# Substitutions in a minibinder against archaeal ACR

The target is ACR, from Archaea.

Target sequence: MKIRFNKKSFSLDVKTVSPFGKFTGLMFKSRNTSNLLFKFHQNELCTIHSFFVFFPFLAIWLDKNNNVLEWNFVRSFTLAVTPKNSPAMLIELPLNRKNLDIFSLFVDKKETFKYL

Starting binder sequence: NDSSSESREDRKKREAIILGLKAITVGLAVAKKLKDNGDEEGAEFILNLAEDIYERVVKLVRELLN

The two are predicted to dock like this:
């Protein structure tokens, strides 16, 4: 999958979640699990949580054309993260070694190092 | 309409309460499976985390009622 951020394109490996998987997400997974792709209905407000997610991850909110709208660095056991826009998709990117290069585009390396 | 004027902050709290309740439900199911498989320490760890979620949900409910 390719996404666009700051006029540049980046390739990501993602696993699309089922409708039943939208709530569970990264719950009870290891930090080395797959990156997740969530697809939403139009104009849906999409609040996410990280209860029972035992590692930080990057939430990347996309429009229908794979442009990055906004992003959040989400810590474990965060009650609610609500996008300001009306996204078409969300990528949940676990903080792990394979994702470090992508993570560094959005979050300062000093902050990510604390959780590795 | 007056009901459509609910603050964005209050709507976020309502959504967070719903997510917290669902997370507690999943946590209880996982703890039961851990206990049934003989992992009582894992079950207790998950139950303690579910209790923390419950306390945060109760705080949000109190904030909405006040």

All structures and binding effects described here are computed; none has been measured.

## 1. Lys12 to Ile and Val26 to Met

Changing Lys12 to Ile and Val26 to Met, both in the binder's first helix, has a positive predicted effect. Lys12 only grazes target Thr82, whereas Ile rests against Leu45 and Thr82. Met26 keeps valine's contact with target Met27 and trades Phe23 for Thr24 and Phe28. Binder Ala23 gains target Phe52, while binder Glu15 loses its hydrogen bond to Thr47 and Ile46 loses Phe28. Better nonpolar coverage may explain the gain, though neither substitution can be credited alone. This variant becomes the parent sequence.

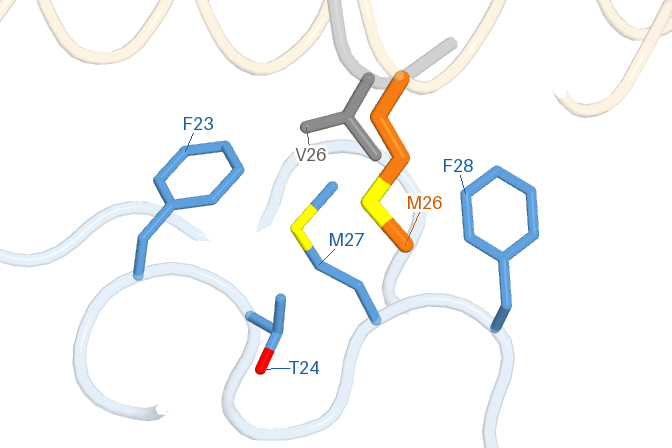
Val26 to Met beside target Phe23, Thr24, Met27 and Phe28, with the old side chain gray, the new one orange and target residues blue. In every panel, a dashed line is a polar contact in that particular model; the text counts only contacts that most of the models share.

## 2. Val30 to Leu

With Val30 changed to Leu in the first helix, the binder ranks worse. Both side chains touch target Phe28, but binder Met26 now leaves that ring for Phe23. The larger leucine may displace its neighbor without adding useful contact.

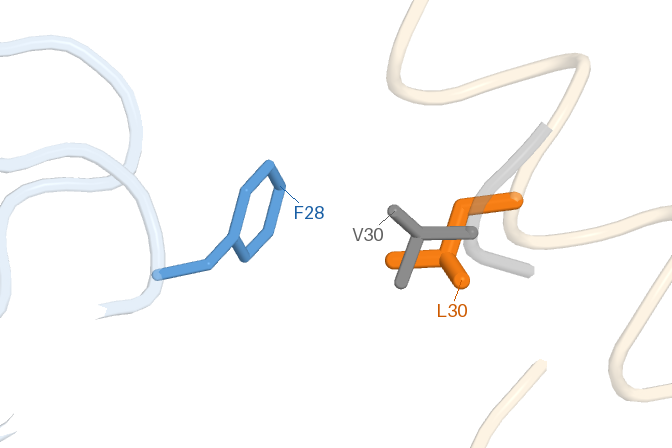
Val30 to Leu, with target Phe28.

## 3. Met26 to Ser and Val30 to Ala

The pair Met26 to Ser and Val30 to Ala is disfavored by the calculation. Ala30 still meets target Phe28, but Ser26 only skims the surface that methionine covers, and binder Ala23 loses target Phe52. Shortening both side chains probably leaves this hydrophobic patch underfilled.

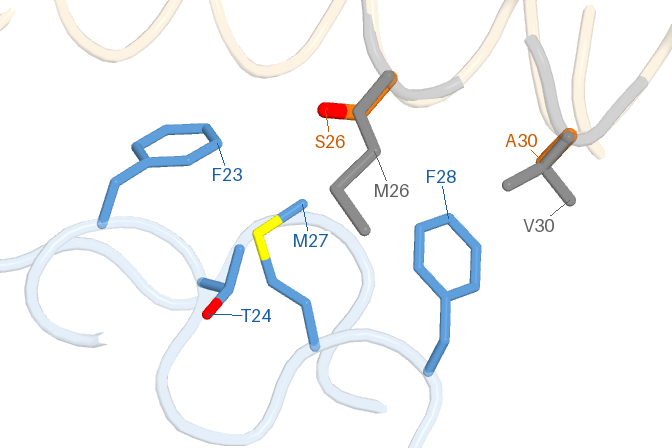
Met26 to Ser and Val30 to Ala near target Phe23, Thr24, Met27 and Phe28.

## 4. Ile12 to Gln, Lys22 to Trp and Met26 to Trp

Combining Ile12 to Gln, Lys22 to Trp and Met26 to Trp is predicted to be strongly deleterious. The model cannot place the binder reliably, so the new contacts are unknown. Two tryptophans a turn apart may crowd the target around Phe23 and Met27, while glutamine makes the contact with target Leu45 more polar.

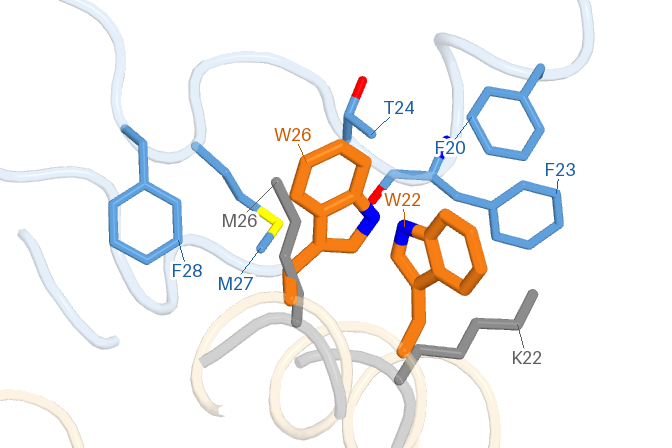
Met26 to Trp and Lys22 to Trp, with target Phe20, Phe23, Thr24, Met27 and Phe28.

## 5. Arg8 to Leu and Ala23 to Glu

A variant carrying Arg8 to Leu and Ala23 to Glu ranks far worse, and its position on the target is uncertain. Leucine cannot reproduce arginine's side-chain hydrogen bond to the backbone of target Pro83. Glutamate would bring bulk and charge to where alanine meets target Phe51 and Phe52. Either could be costly.

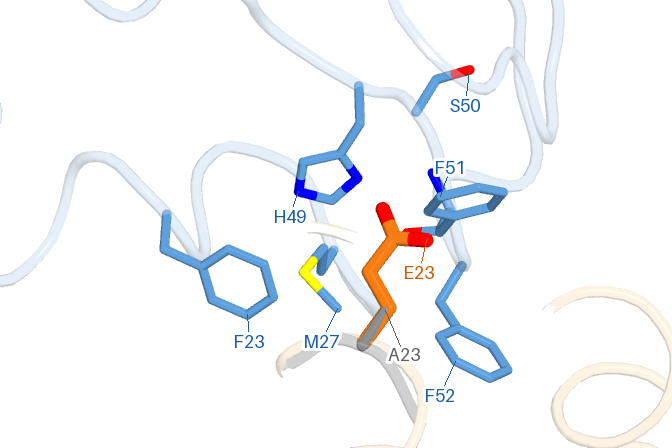
Ala23 to Glu, laid onto the parent's pose, among target Phe23, Met27, His49, Ser50, Phe51 and Phe52.

## 6. Leu19 to Asn, Gly42 to Ala and Leu65 to Glu

Together, Leu19 to Asn, Gly42 to Ala and Leu65 to Glu are favored by the calculation. In the first helix, Leu19 lies against target Phe23, Thr47, Ile48 and His49. Asn keeps His49 and hydrogen bonds to the Thr47 backbone, plausibly satisfying an exposed polar group on this loop. Binder Glu15 gains hydrogen bonds to Thr47 and Ile46 regains target Phe28, while binder Phe45 slips from target Phe54.

Positions 42 and 65, in the second helix, have no consistent target contact before or after. They might help through helix stability or surface polarity, so the credit is unresolved. All three substitutions enter the parent sequence.

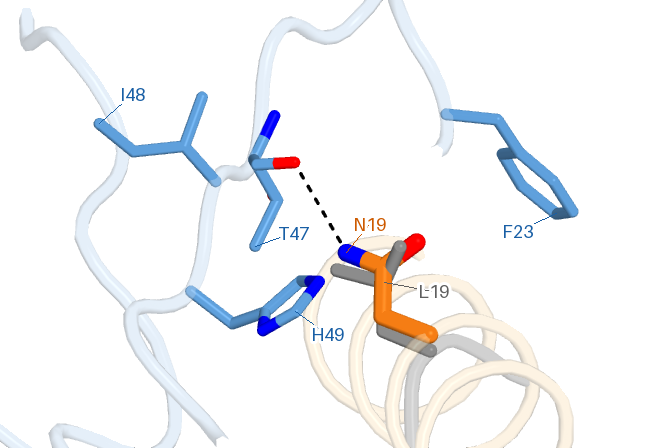
Leu19 to Asn beside target Phe23, Thr47, Ile48 and His49.

## 7. Glu15 to Ile

Glu15 to Ile, in the first helix, makes the design more likely to bind, by the model. Isoleucine gives up glutamate's hydrogen bonds to target Thr47 but stays against Leu45 and Thr47, and binder Ile53 gains target Phe77. Covering this surface with a nonpolar group appears to be worth more than those bonds, perhaps because no charge has to shed water. Ile15 is carried forward in the parent sequence.

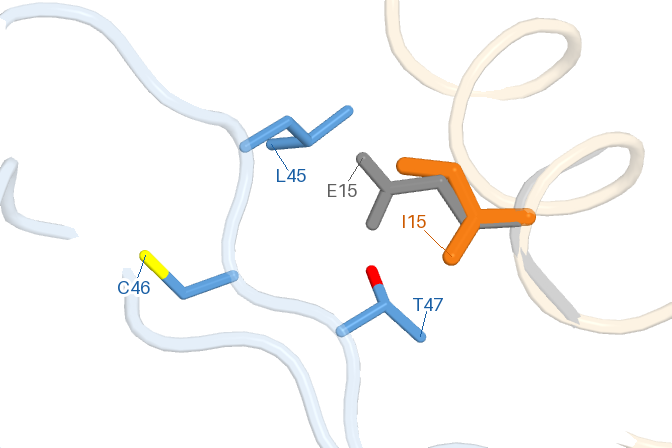
Glu15 to Ile, with target Leu45, Cys46 and Thr47.

## 8. Ile12 to Leu, Ile46 to Val and Arg56 to Asn

The predicted effect of Ile12 to Leu, Ile46 to Val and Arg56 to Asn is strongly negative, and no dependable complex emerges. The first two alter nonpolar contacts, with target Leu45 and Thr82 and with Phe28 and Phe52, respectively. In the second helix, Arg56 lies against target Phe51 and hydrogen bonds to the Phe77 backbone, a reach asparagine probably lacks. This variant cannot separate the three effects.

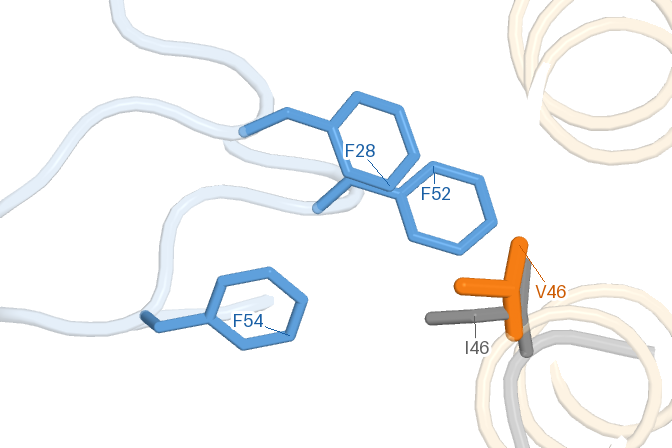
Ile46 to Val near target Phe28, Phe52 and Phe54.

## 9. Arg8 to Ile, Ala23 to Pro and Gly27 to Asp

With Arg8 to Ile, Ala23 to Pro and Gly27 to Asp, the binder is much less likely to bind, by the model. Its placement is unresolved. Isoleucine cannot keep the hydrogen bond to target Pro83, proline may distort the first helix, and aspartate would put a charge close to target Phe28 and Phe52, which glycine just brushes.

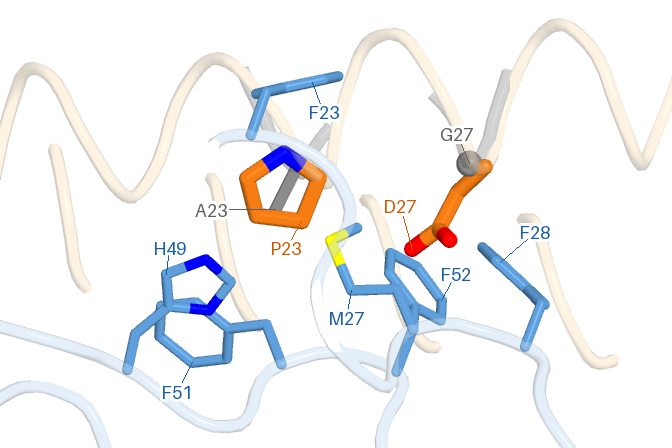
Ala23 to Pro and Gly27 to Asp, laid onto the parent's pose, with target Phe23, Met27, Phe28, His49, Phe51 and Phe52.

## 10. Ile12 to Leu

On its own, Ile12 to Leu ranks worse. Leucine still contacts target Leu45 and Thr82, but binder Arg8 and Asn19 lose their hydrogen bonds to the target backbone. Asn19 picks up target Phe23, and binder Ile46 loses Phe28. The different branching may shift the first helix, suggesting that shape matters here as well as hydrophobicity.

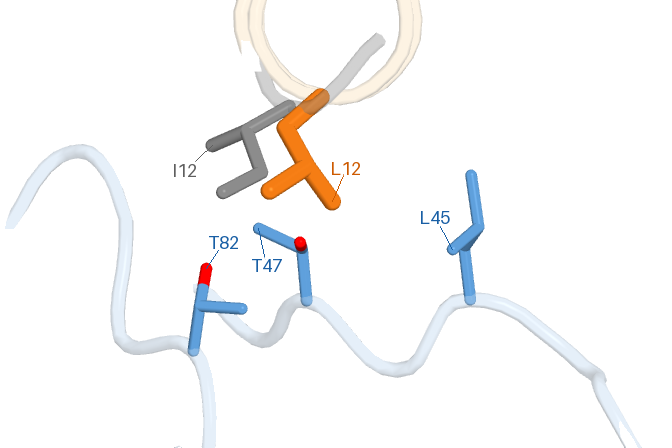
Ile12 to Leu beside target Leu45, Thr47 and Thr82.

## 11. Ala16 to Phe, Phe45 to Met and Leu60 to Phe

The calculation strongly disfavors Ala16 to Phe, Phe45 to Met and Leu60 to Phe in combination, and gives no trustworthy binding geometry. Ala16 and Leu60 meet target Leu79 from different helices, so two rings there may overfill the space. Binder Phe45 has only a marginal contact with target Phe54 to lose.

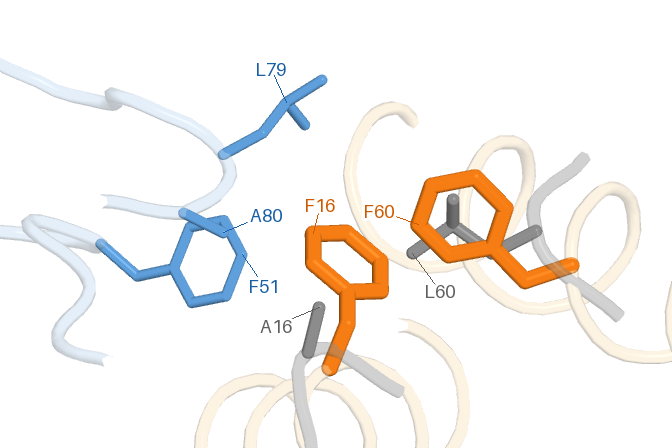
Ala16 to Phe and Leu60 to Phe, with target Phe51, Leu79 and Ala80.

## 12. Leu60 to Lys

Leu60 to Lys, in the second helix, is predicted to be neutral. Lysine retains the contact with target Leu79, presumably through its hydrocarbon stem, with the charged tip left in water. The parent sequence keeps Leu60.

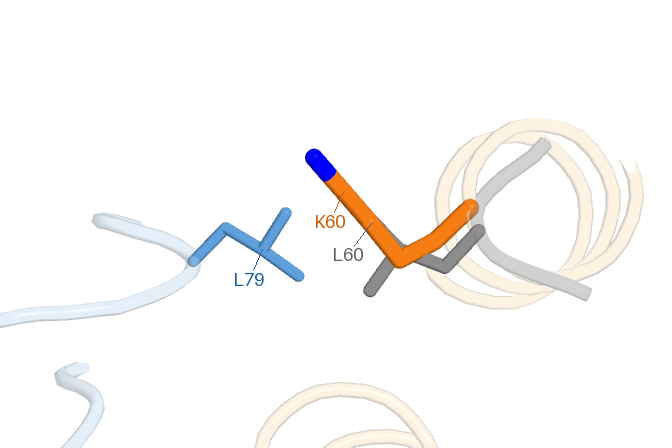
Leu60 to Lys next to target Leu79.

## 13. Ala16 to Leu and Ala50 to Phe

Pairing Ala16 to Leu with Ala50 to Phe ranks far worse and leaves the binder without a reliable placement. In the parent sequence, Ala16 touches target Leu79 and Ala50, in the second helix, grazes Phe52. Extra bulk at either site may keep the helices from seating.

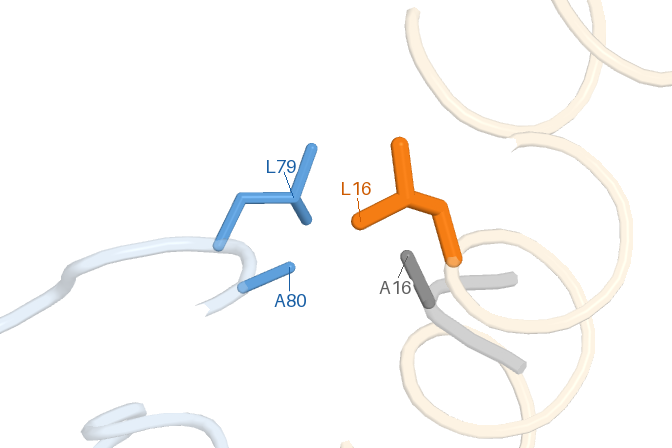
Ala16 to Leu near target Leu79 and Ala80.

## 14. Ile46 to Val

Alone, Ile46 to Val ranks about the same as the parent sequence and is not adopted. Valine still reaches target Phe28 and Phe52, so the extra carbon seems dispensable. The large drop in variant 8 therefore more likely reflects its other substitutions or their combination.

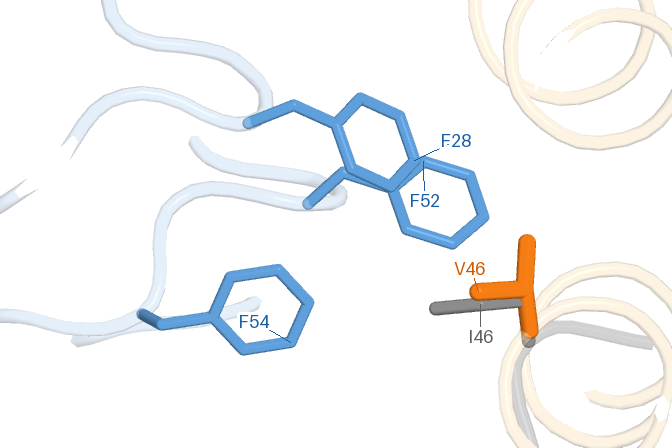
Ile46 to Val, with target Phe28, Phe52 and Phe54.

## 15. Ala50 to Tyr

The predicted effect of Ala50 to Tyr is strongly negative. Both residues make only glancing contact with target Phe52, so the contacts do not explain the result. A ring may disturb the fit between the binder's own helices, which would also be consistent with variant 13.

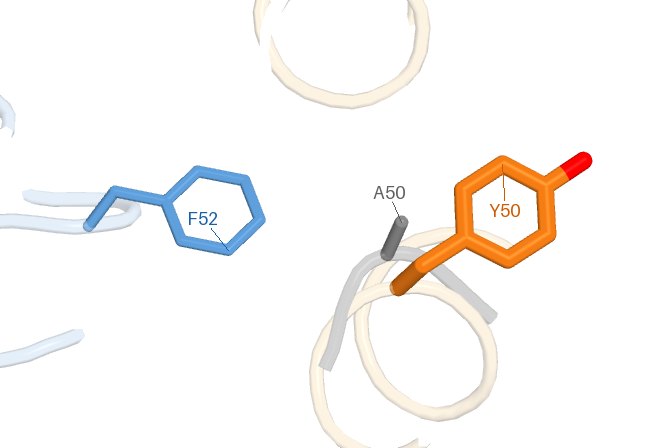
Ala50 to Tyr beside target Phe52.

## 16. Phe45 to Glu, Ile46 to Phe and Arg56 to Lys

Phe45 to Glu, Ile46 to Phe and Arg56 to Lys, all in the second helix, are jointly predicted to be deleterious. Glu45 makes no lasting target contact, while Phe46 adds target Phe54 to Phe28 and Phe52. Lys56 stays against target Phe51 but lacks the hydrogen bond to the Phe77 backbone. Binder Ile53 also loses Phe77, and Asn19 gains target Phe23. The looser hold on Phe77 may outweigh the added contacts.

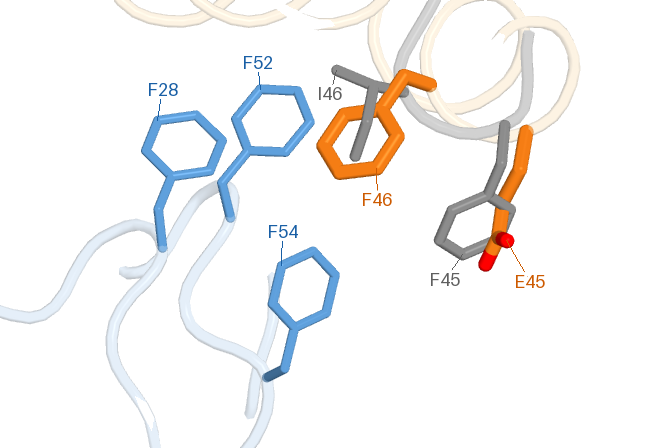
Ile46 to Phe and Phe45 to Glu near target Phe28, Phe52 and Phe54.

## 17. Gly20 to Leu, Gly27 to Val and Arg56 to Leu

A binder with Gly20 to Leu, Gly27 to Val and Arg56 to Leu is far less likely to bind, by the model, and its docking is uncertain. Gly20 skims target Phe51, and Gly27 skims Phe28 and Phe52, so side chains here may obstruct the first helix's approach. Leu56 also cannot supply arginine's hydrogen bond.

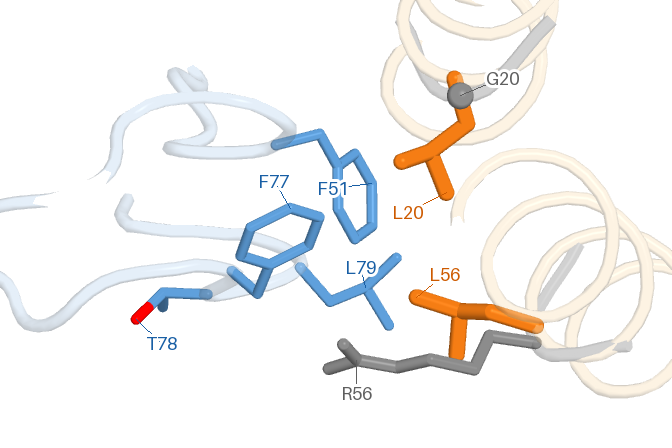
Arg56 to Leu and Gly20 to Leu, laid onto the parent's pose, with target Phe51, Phe77, Thr78 and Leu79.

## 18. Ile15 to Ala and Leu49 to Ile

Ile15 to Ala with Leu49 to Ile is strongly disfavored by the calculation. Ala15 keeps target Thr47 but no longer reaches Leu45. In the second helix, Ile49 keeps target Phe52 and Phe77 but loses Phe54, and binder Ile53 loses Phe77. Thinner hydrophobic contact on both helices is a plausible cause.

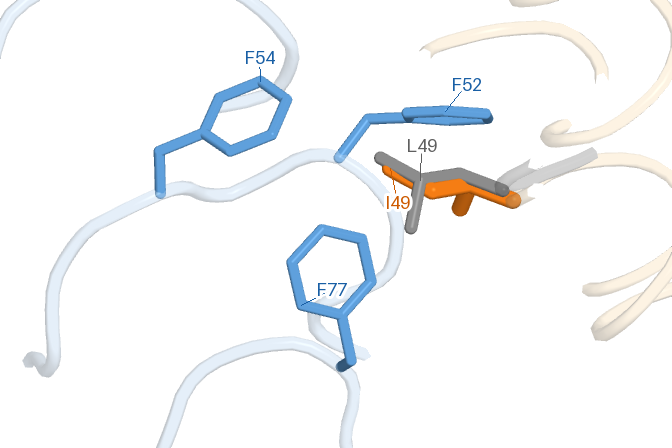
Leu49 to Ile among target Phe52, Phe54 and Phe77.

## 19. Arg56 to Glu

Arg56 to Glu ranks worse. Glutamate only brushes target Leu79, giving up both the Phe51 contact and the hydrogen bond to the Phe77 backbone, and binder Ile46 loses target Phe28. Arginine's length and hydrogen-bond donors seem to suit this site, in keeping with the poorer ranking of every variant that replaces it.

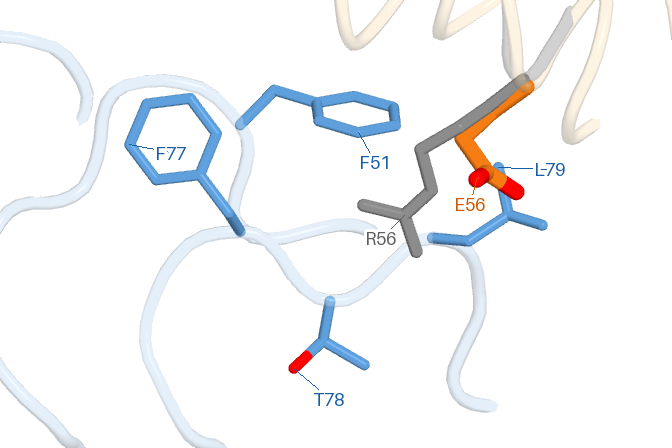
Arg56 to Glu, with target Phe51, Phe77, Thr78 and Leu79.

## The final design and what the target favors

The best design is variant 7, which ranks far better than the start and has a confidently predicted interface. It carries Lys12 to Ile, Glu15 to Ile, Leu19 to Asn, Val26 to Met, Gly42 to Ala and Leu65 to Glu.

Final binder sequence: NDSSSESREDRIKRIAIINGLKAITMGLAVAKKLKDNGDEEAAEFILNLAEDIYERVVKLVRELEN

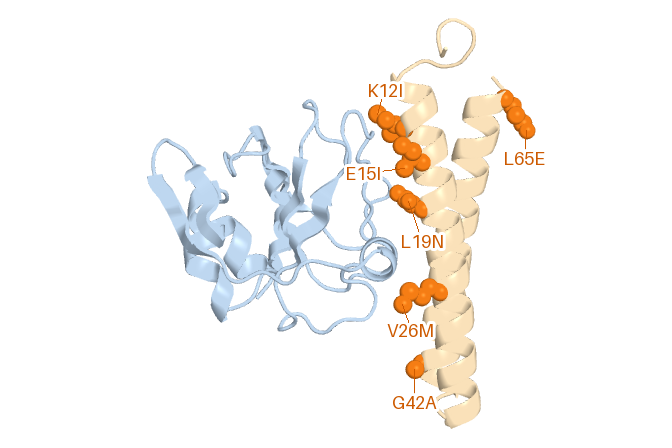
The final complex, with the target pale blue, the binder pale orange and side chains that differ from the start as orange spheres.

The predictions favor medium-sized nonpolar side chains over a largely hydrophobic target surface. On the binder's first helix, Ile12 and Ile15 cover target Leu45, while Met26 and Val30 meet the patch around Phe28. On the second, Ile46, Leu49 and Ile53 between them cover target Phe28, Phe51, Phe52, Phe54 and Phe77. Valine is tolerated at binder position 46 and lysine at 60, but leucine is disfavored at 12 and 30.

The favored polar contacts reach the target's backbone: binder Arg8 to Pro83, Asn19 to Thr47 and Arg56 to Phe77. Of these, only Arg56 is tested by a single substitution.

The predictions also favor keeping binder Ala16, Gly20, Ala23, Gly27 and Ala50 small. Bulk, charge or proline at these sites appears only in variants that rank far worse, although the effect is isolated only for tyrosine at position 50.